# Side-chain swaps in a minibinder against a putative pre-16S rRNA nuclease

The surface covered on this target, a putative pre-16S rRNA nuclease from Chloroflexota, consisted mainly of two helices with exposed hydrophobic side chains, bordered by loops rich in polar and charged residues. A 75-residue minibinder lay across it, using its first and third helices. All structures here were modeled, and every verdict on binding was a prediction from those models, not a measurement.

Target sequence: MIGRLLGLDYGERRIGLAISDGLGISARELTILPSRGARQDFAAIIEIAMRERAVGIVVGLPVNPNAPAGIVTQADIVRGWIADLRRETDLPVHEVSEYLSSEEARSMARMLKRRAHEPIDDLAACVILQSFLDARSRP

Starting binder: MKESEKDSYETLINMMIDFAGRKAAQETDPKIRAKYEAANRSFRELLDRLLTEDMSVEEINDELVALIEAALAIQ

The predicted pose of the binder on its target:
């Protein structure tokens, strides 16, 4: 039994949340958390994780392999945020590169086409969590 | 568009920039590598437009889908 995972898409003004099923097969969008500073955000995330009975947290790293050397990247900012989050919870916090396989890119395209009929709240958190779930399922 | 929508599309476009860049770096056929490099540039141009222009959600969504599908079709 894998249990439910909470996926996070960090943003300066908001944090996107997604949640998996209990079998760890599929992800869905959960909510958007307006950012009120790191300490308050971590408390809110942990409360949501407990409410959803999550057994772990997954955070996407927005790595840009073409970023010029010597520049502080968004990934560097997110890594610092993750380190702080780990201090606030006993739940395992997984980092996932936002590298997509061709299958995952195809899934993103399908989600985007479907969203023409639904609001786009935070599809990125769902894509991030689904990418982690798919990678974990590989033999 | 809303700031939350802009942030979401920015994340997705960066994921596709990474995808196309990785595919180009792994590709040994120079003609196919050039196609992935062109796809990477197209995603970067879309990101620049998102950040500097007032794009509608419909515009960015349609263009992103088209670029992803084109990148997946590269042979």
């Amino acid at each position: 039994m894998i249990g439910r995972l909470l996926g996070l898409d960090y943003g300066e003004r908001r944090i996107g949340l997604a949640i998996s099923d209990g079998l760890g097969i599929s992800a869905r969008e959960l909510t958007i958390l307006p950012s009120r500073g790191a300490r308050q955000d971590f408390a809110a995330i942990i409360e949501i994780a407990m409410r959803e009975r999550a057994v772990g947290i997954v955070v996407g790293l927005p790595v840009n392999p073409n970023a010029p050397a010597g520049i502080v990247t968004q990934a560097d900012i997110v890594r610092g945020w993750i380190a702080d989050l780990r201090r606030e919870t006993d739940l395992p916090v997984h980092e996932v590169s936002e590298y997509l396989s061709s299958e995952e890119a195809r899934s993103m395209a399908r989600m985007l086409k479907r969203r023409a009929h639904e609001p786009i709240d935070d599809l990125a958190a769902c894509v991030i969590l689904q990418s982690f779930l798919d990678a974990r399922s590989r033999p | 568009m809303k700031e939350s929508e802009k942030d979401s599309y920015e994340t997705l476009i960066n994921m596709m920039i990474d995808f196309a860049g990785r595919k180009a770096a792994q590709e040994t056929d120079p003609k196919i590598r050039a196609k992935y490099e062109a796809a990477n540039r197209s995603f970067r141009e879309l990101l620049d437009r998102l950040l500097t222009e007032d794009m509608s959600v419909e515009e960015i969504n349609d263009e992103l889908v088209a670029l992803i599908e084109a990148a997946l079709a590269i042979q």

Each variant made one swap in the best binder so far, called the baseline.

## 1. Leucine in place of Phe19

Phe19, in the binder's first helix, rested against the target's Leu100, Ser101 and Ser102. With leucine there, predicted binding was better, and this became the baseline. Leu19 kept only the Ser101 contact, while binder Lys2 and Ser8 gained polar links to target Asp121. The smaller side chain may have let the helix settle differently.

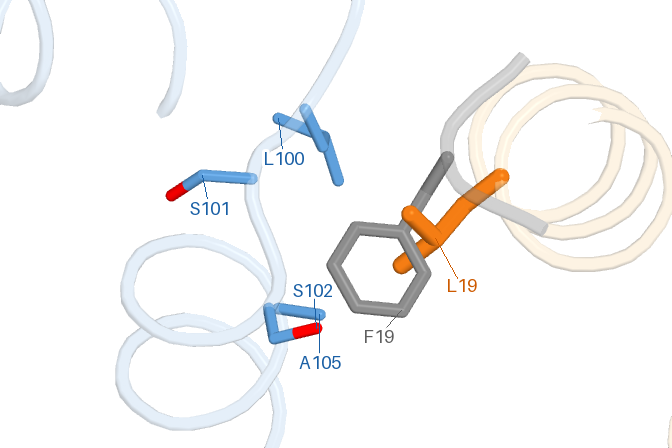
Leucine (orange) in place of Phe19 (gray), with target Leu100, Ser101, Ser102 and Ala105 in blue. The close-ups each come from a single predicted structure, whose polar contacts are dashed; the description keeps to bonds found in a majority of the models.

## 2. Tyrosine in place of Ser8

Ser8, also in helix 1, hydrogen-bonded to the backbone of target Ile120 and Asp121. Tyrosine severely undermined the modeled interaction. The ring reached target Ile120, Asp122 and Leu123, but the polar links to Asp121 disappeared, suggesting that bulk disturbed a close fit.

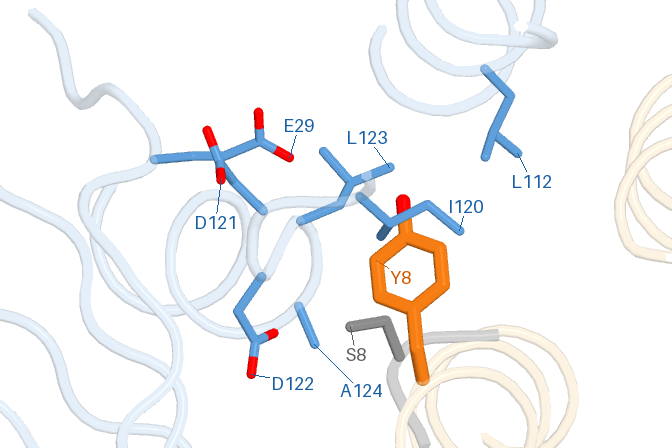
Tyrosine in place of Ser8, beside the target's Ile120 through Ala124.

## 3. Glutamine in place of Glu58

Glu58, in helix 3, only grazed target His117. The glutamine variant's predicted affinity seemed about the same as the baseline's, and it was not kept. The contact stayed marginal, so the charge probably mattered little.

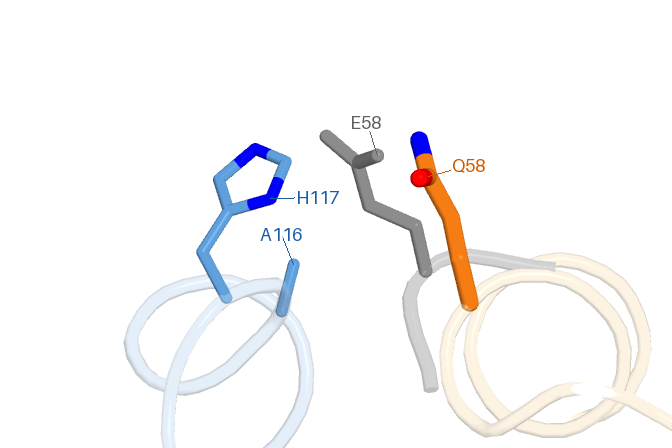
Glutamine in place of Glu58, near target Ala116 and His117.

## 4. Glutamate in place of Val57

Val57, in helix 3, had no consistent contact with the target. Glutamate was computed to be favorable and joined the baseline. It merely brushed target Ala116, but binder Glu5 gained a salt bridge to target Arg14, and Ser8 a hydrogen bond to target Asp9. Binder Lys2 and Ser4 let go of target Asp121. The benefit was probably indirect, through a shifted pose.

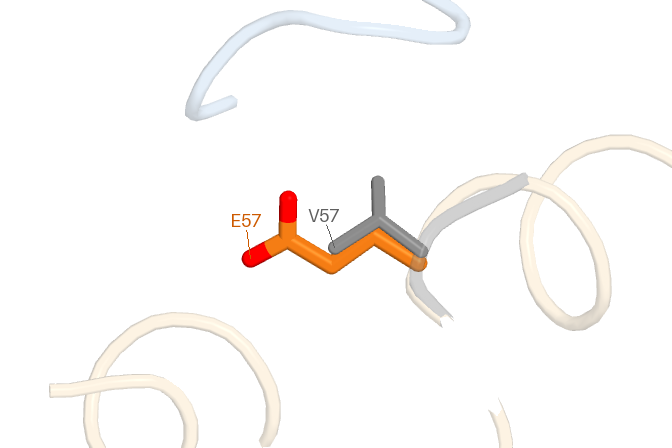
Glutamate in place of Val57, with the old binder superimposed on the new pose.

## 5. Glutamate in place of Ile68

Ile68, in helix 3, covered target Ala105, Met108 and Ala109. Relative to the baseline, predicted binding deteriorated sharply. No reliable binding arrangement emerged, plausibly because burying a carboxylate against nonpolar side chains is costly.

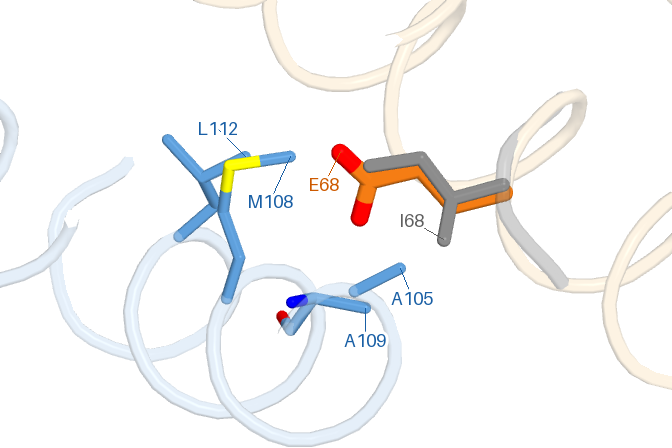
Glutamate in place of Ile68, overlaid on the earlier pose, with target Ala105, Met108, Ala109 and Leu112.

## 6. Alanine in place of Ser4

Ser4, early in helix 1, lay against target Arg13 and Arg14. Expected affinity was essentially unaltered, so serine stayed. Alanine still met Arg13, and the hydroxyl appeared dispensable.

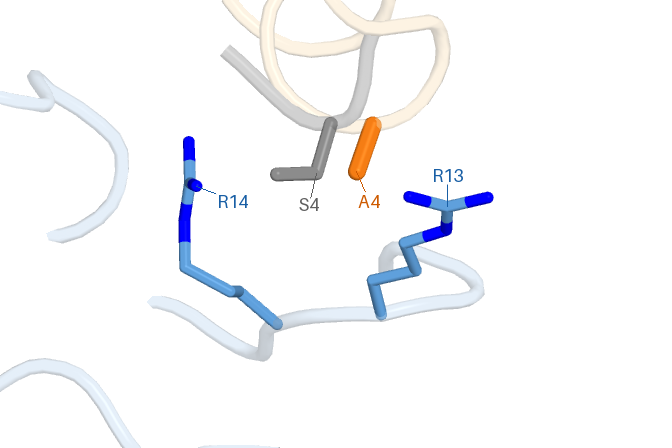
Alanine in place of Ser4, beside target Arg13 and Arg14.

## 7. Phenylalanine in place of Ser8

Ser8 now hydrogen-bonded to target Asp9 and Asp121 and touched Ile120. With phenylalanine, binding was predicted to be far poorer. The binder could not be placed with confidence; a large ring unable to make those bonds presumably did not fit.

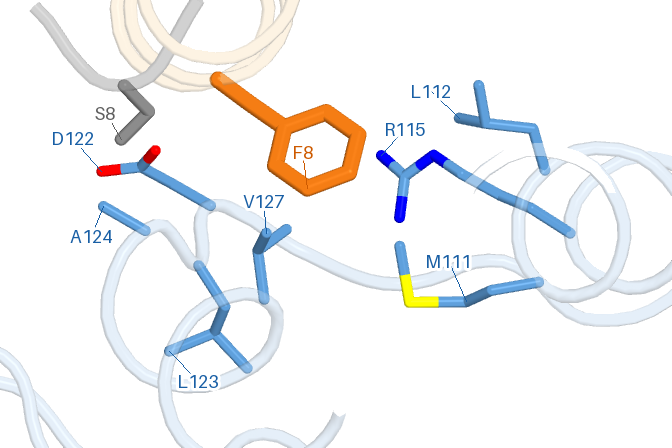
Phenylalanine in place of Ser8, with target residues including Leu112, Leu123 and Ala124.

## 8. Alanine in place of Thr11

Thr11, in helix 1, skimmed target Asp9, Glu98 and Ile128. The swap was unfavorable in the model. Alanine no longer reached Ile128, so even that light contact may have been useful.

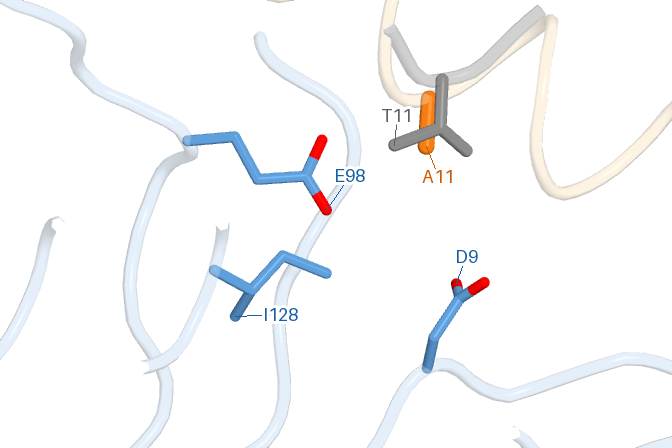
Alanine in place of Thr11, near target Asp9, Glu98 and Ile128.

## 9. Asparagine in place of Ser8

An amide replaced the hydroxyl bonded to target Asp9 and Asp121. Computed binding fell far below the baseline. Asn8 made only faint contact with those aspartates and Ile120, and binder Glu5 lost its salt bridge. Polarity alone was apparently insufficient without serine's size and geometry.

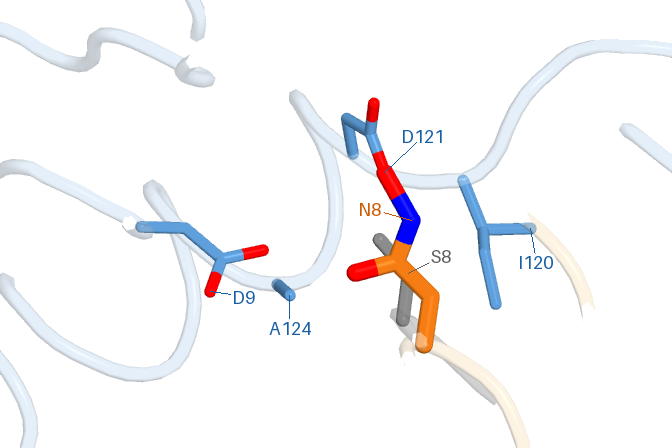
Asparagine in place of Ser8, with target Asp9, Ile120, Asp121 and Ala124.

## 10. Methionine in place of Arg22

Arg22, in helix 1, leaned on target Tyr99 and hydrogen-bonded to the backbone of Leu100. Methionine left the modeled interaction largely undisturbed and was not adopted. It lost the hydrogen bond but still met Tyr99, where its flexible, nonpolar chain may have compensated.

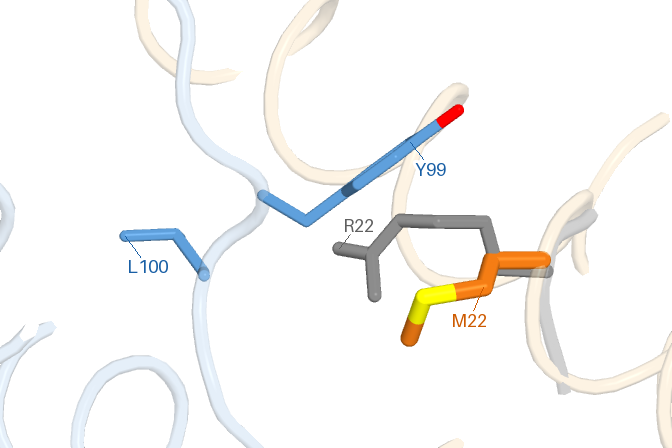
Methionine in place of Arg22, beside target Tyr99 and Leu100.

## 11. Methionine in place of Leu64

Leu64, in helix 3, touched target Leu112. Predicted affinity seemed level with the baseline, which was retained. Methionine made the same contact, suggesting that either hydrophobic side chain could serve.

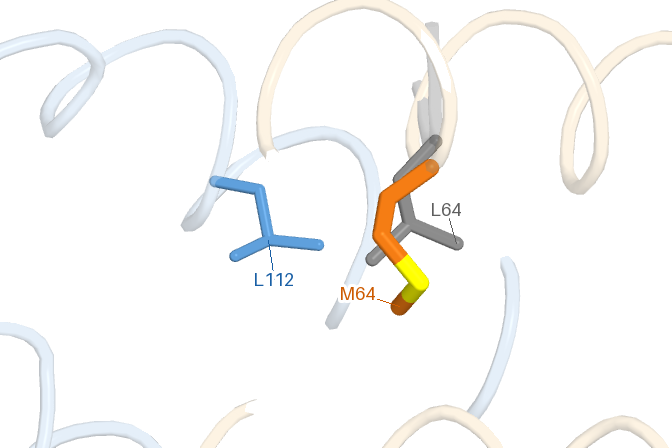
Methionine in place of Leu64, next to target Leu112.

## 12. Methionine in place of Leu12

Leu12, in helix 1, nestled among target Met108, Leu112, Ala124 and Val127. Expected affinity was compromised. Methionine lost Val127, and binder Ser4 and Glu5 lost contacts with target Arg13 and Arg14. Leucine's branched shape probably fitted this patch better.

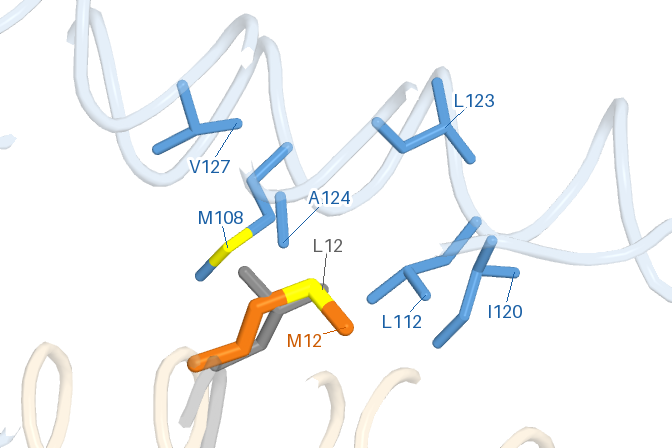
Methionine in place of Leu12, with target residues including Met108, Leu112, Ala124 and Val127.

## 13. Isoleucine in place of Val65

Val65, in helix 3, sat against target Leu112 and Lys113. With isoleucine, predicted binding was poorer. Local partners were unchanged, but binder Glu5 and Ser8 lost their bonds to target Arg14 and Asp9. The extra carbon may have nudged the whole binder.

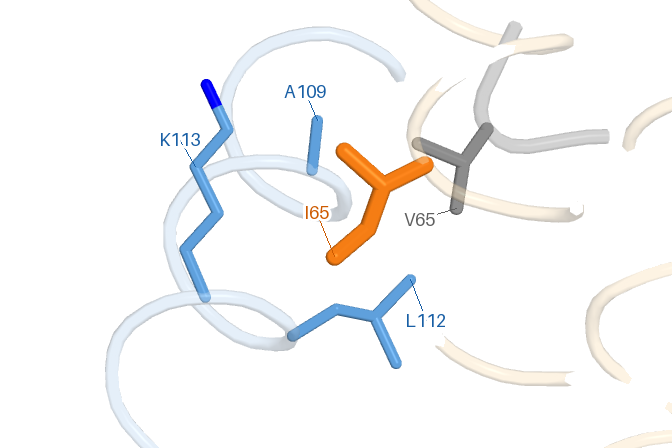
Isoleucine in place of Val65, near target Ala109, Leu112 and Lys113.

## 14. Lysine in place of Ser8

This swap put a positive charge where serine bonded to target Asp9 and Asp121. It greatly weakened the computed interaction. Lysine did form a salt bridge with Asp121 and reached target Ile32, but binder Glu5, Leu12 and Asn61 all lost contacts. Its length seemingly outweighed the charge match.

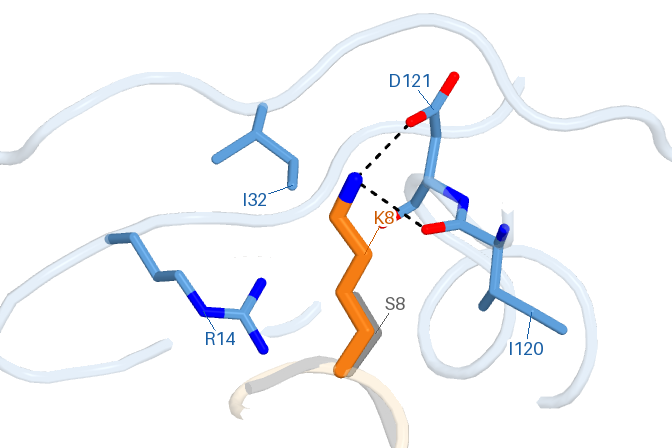
Lysine in place of Ser8, with the old binder overlaid on the new pose, near target Arg14, Ile32, Ile120 and Asp121.

## 15. Tyrosine in place of Arg22

Arg22 still engaged target Tyr99 and the Leu100 backbone. The tyrosine variant's predicted affinity was lower than the baseline's. It kept Tyr99 and lost the hydrogen bond, just as the tolerated methionine had, so the contacts did not explain the difference.

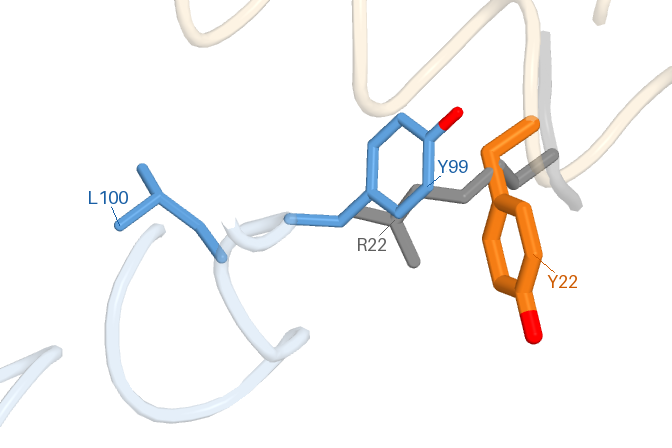
Tyrosine in place of Arg22, beside target Tyr99 and Leu100.

## 16. Lysine in place of Glu10

Glu10, in helix 1, made no lasting target contact. The charge reversal was predicted to be favorable and was carried forward. Lysine found no steady partner either, but binder Asp7 now touched target Gly11 and hydrogen-bonded to the backbone of target Glu12. Lysine, a helical turn away, may have helped position Asp7.

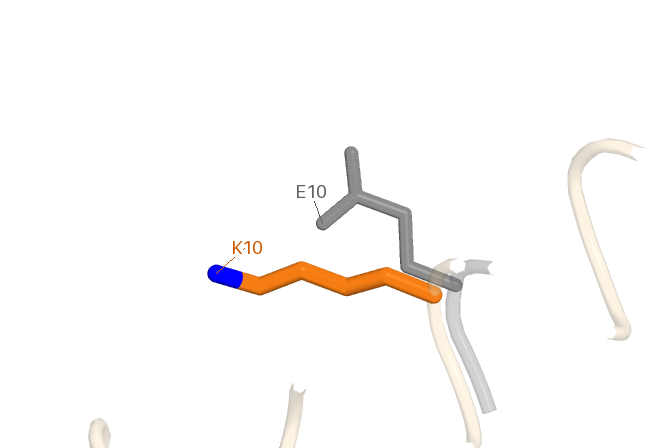
Lysine in place of Glu10, with no target residue near enough to show.

## 17. Isoleucine in place of Leu19

Leu19 rested on target Ser101. Relative to the baseline, modeled binding deteriorated badly. Isoleucine met target Leu100 instead, and binder Asp18 lost target Tyr99. Leu19 had made that same switch harmlessly in variant 10, so branching near the backbone or the lost Tyr99 contact was the likelier cause.

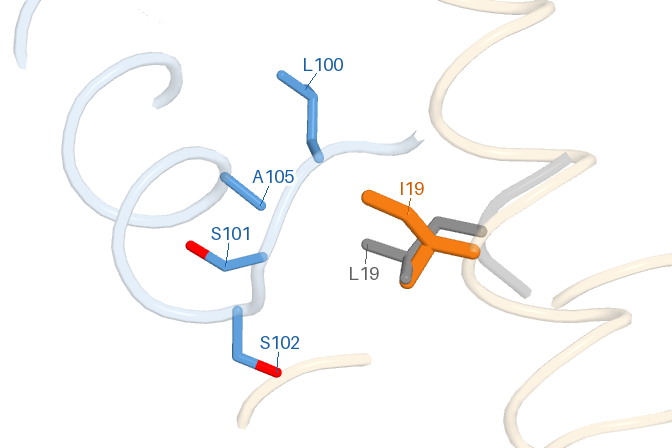
Isoleucine in place of Leu19, with target Leu100, Ser101, Ser102 and Ala105.

## 18. Phenylalanine in place of Tyr9

Tyr9, in helix 1, lay on target Ile120. Expected affinity was about unchanged, and tyrosine stayed. Phenylalanine preserved the contact, suggesting that the ring did the work.

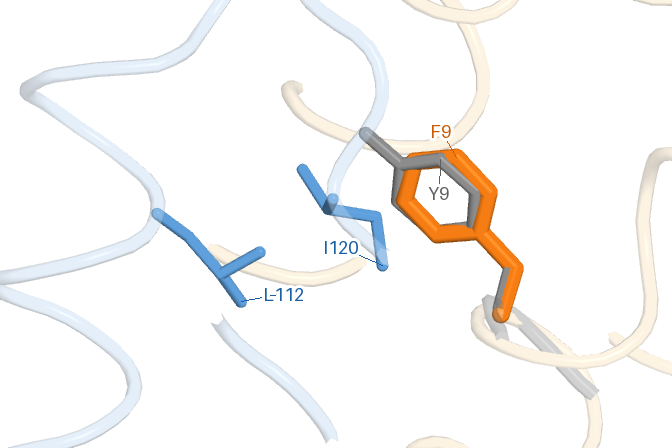
Phenylalanine in place of Tyr9, near target Leu112 and Ile120.

## 19. Serine in place of Glu57

Glu57 lightly touched the target loop at Ala116, Glu118, Pro119 and Ile120. With serine, binding was predicted to be poorer. It brushed only Ala116. Since valine had also fared worse than glutamate, reach or charge may have mattered here.

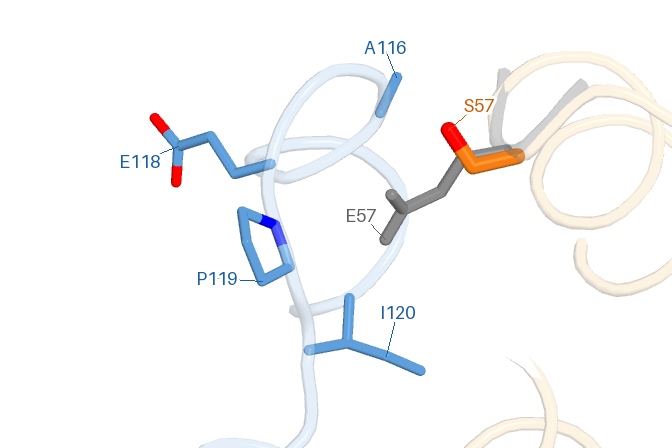
Serine in place of Glu57, near target Ala116, Glu118, Pro119 and Ile120.

## The best design and what the target wants

The best design was variant 16, with leucine in place of Phe19, glutamate in place of Val57 and lysine in place of Glu10. It was predicted to bind far better than the starting binder, with a confidently modeled interface.

Final binder: MKESEKDSYKTLINMMIDLAGRKAAQETDPKIRAKYEAANRSFRELLDRLLTEDMSEEEINDELVALIEAALAIQ

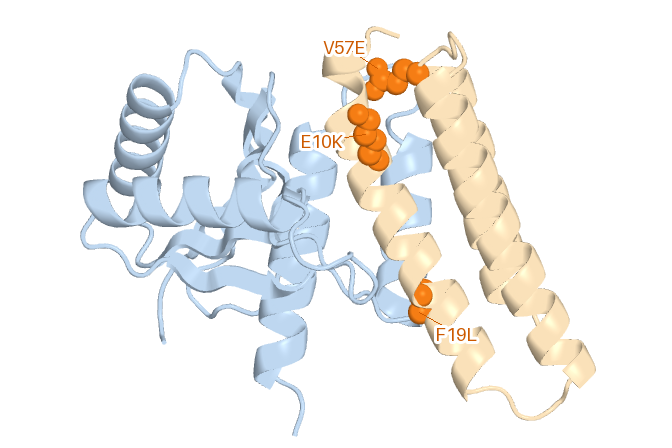
The final complex, with the target pale blue, the binder pale orange and the swapped side chains as orange spheres.

The predictions favored a closely fitted hydrophobic center. Binder Leu12, Met15, Met16, Leu64, Val65, Ile68 and Leu72 covered the target's helices around Ala105, Met108, Leu112 and Val127. Shape mattered: leucine was preferred at 12 and 19 and valine at 65, whereas 64 also accepted methionine.

Among the polar contacts, the models favored a small hydrogen-bond donor at binder position 8, where serine linked target Asp9 and Asp121 and every larger replacement tried did far worse. Threonine beat alanine at 11. Binder Lys23 and Glu69 bonded to target Ser102 and Lys113, though neither was varied. At the edge, Lys10 and Glu57 of the binder helped despite little direct contact, while positions 4, 9 and 58 tolerated conservative swaps.

By these predictions, the things to avoid in the binder were bulk at 8, a negative charge at 68, isoleucine at 19 and, less severely, tyrosine at 22.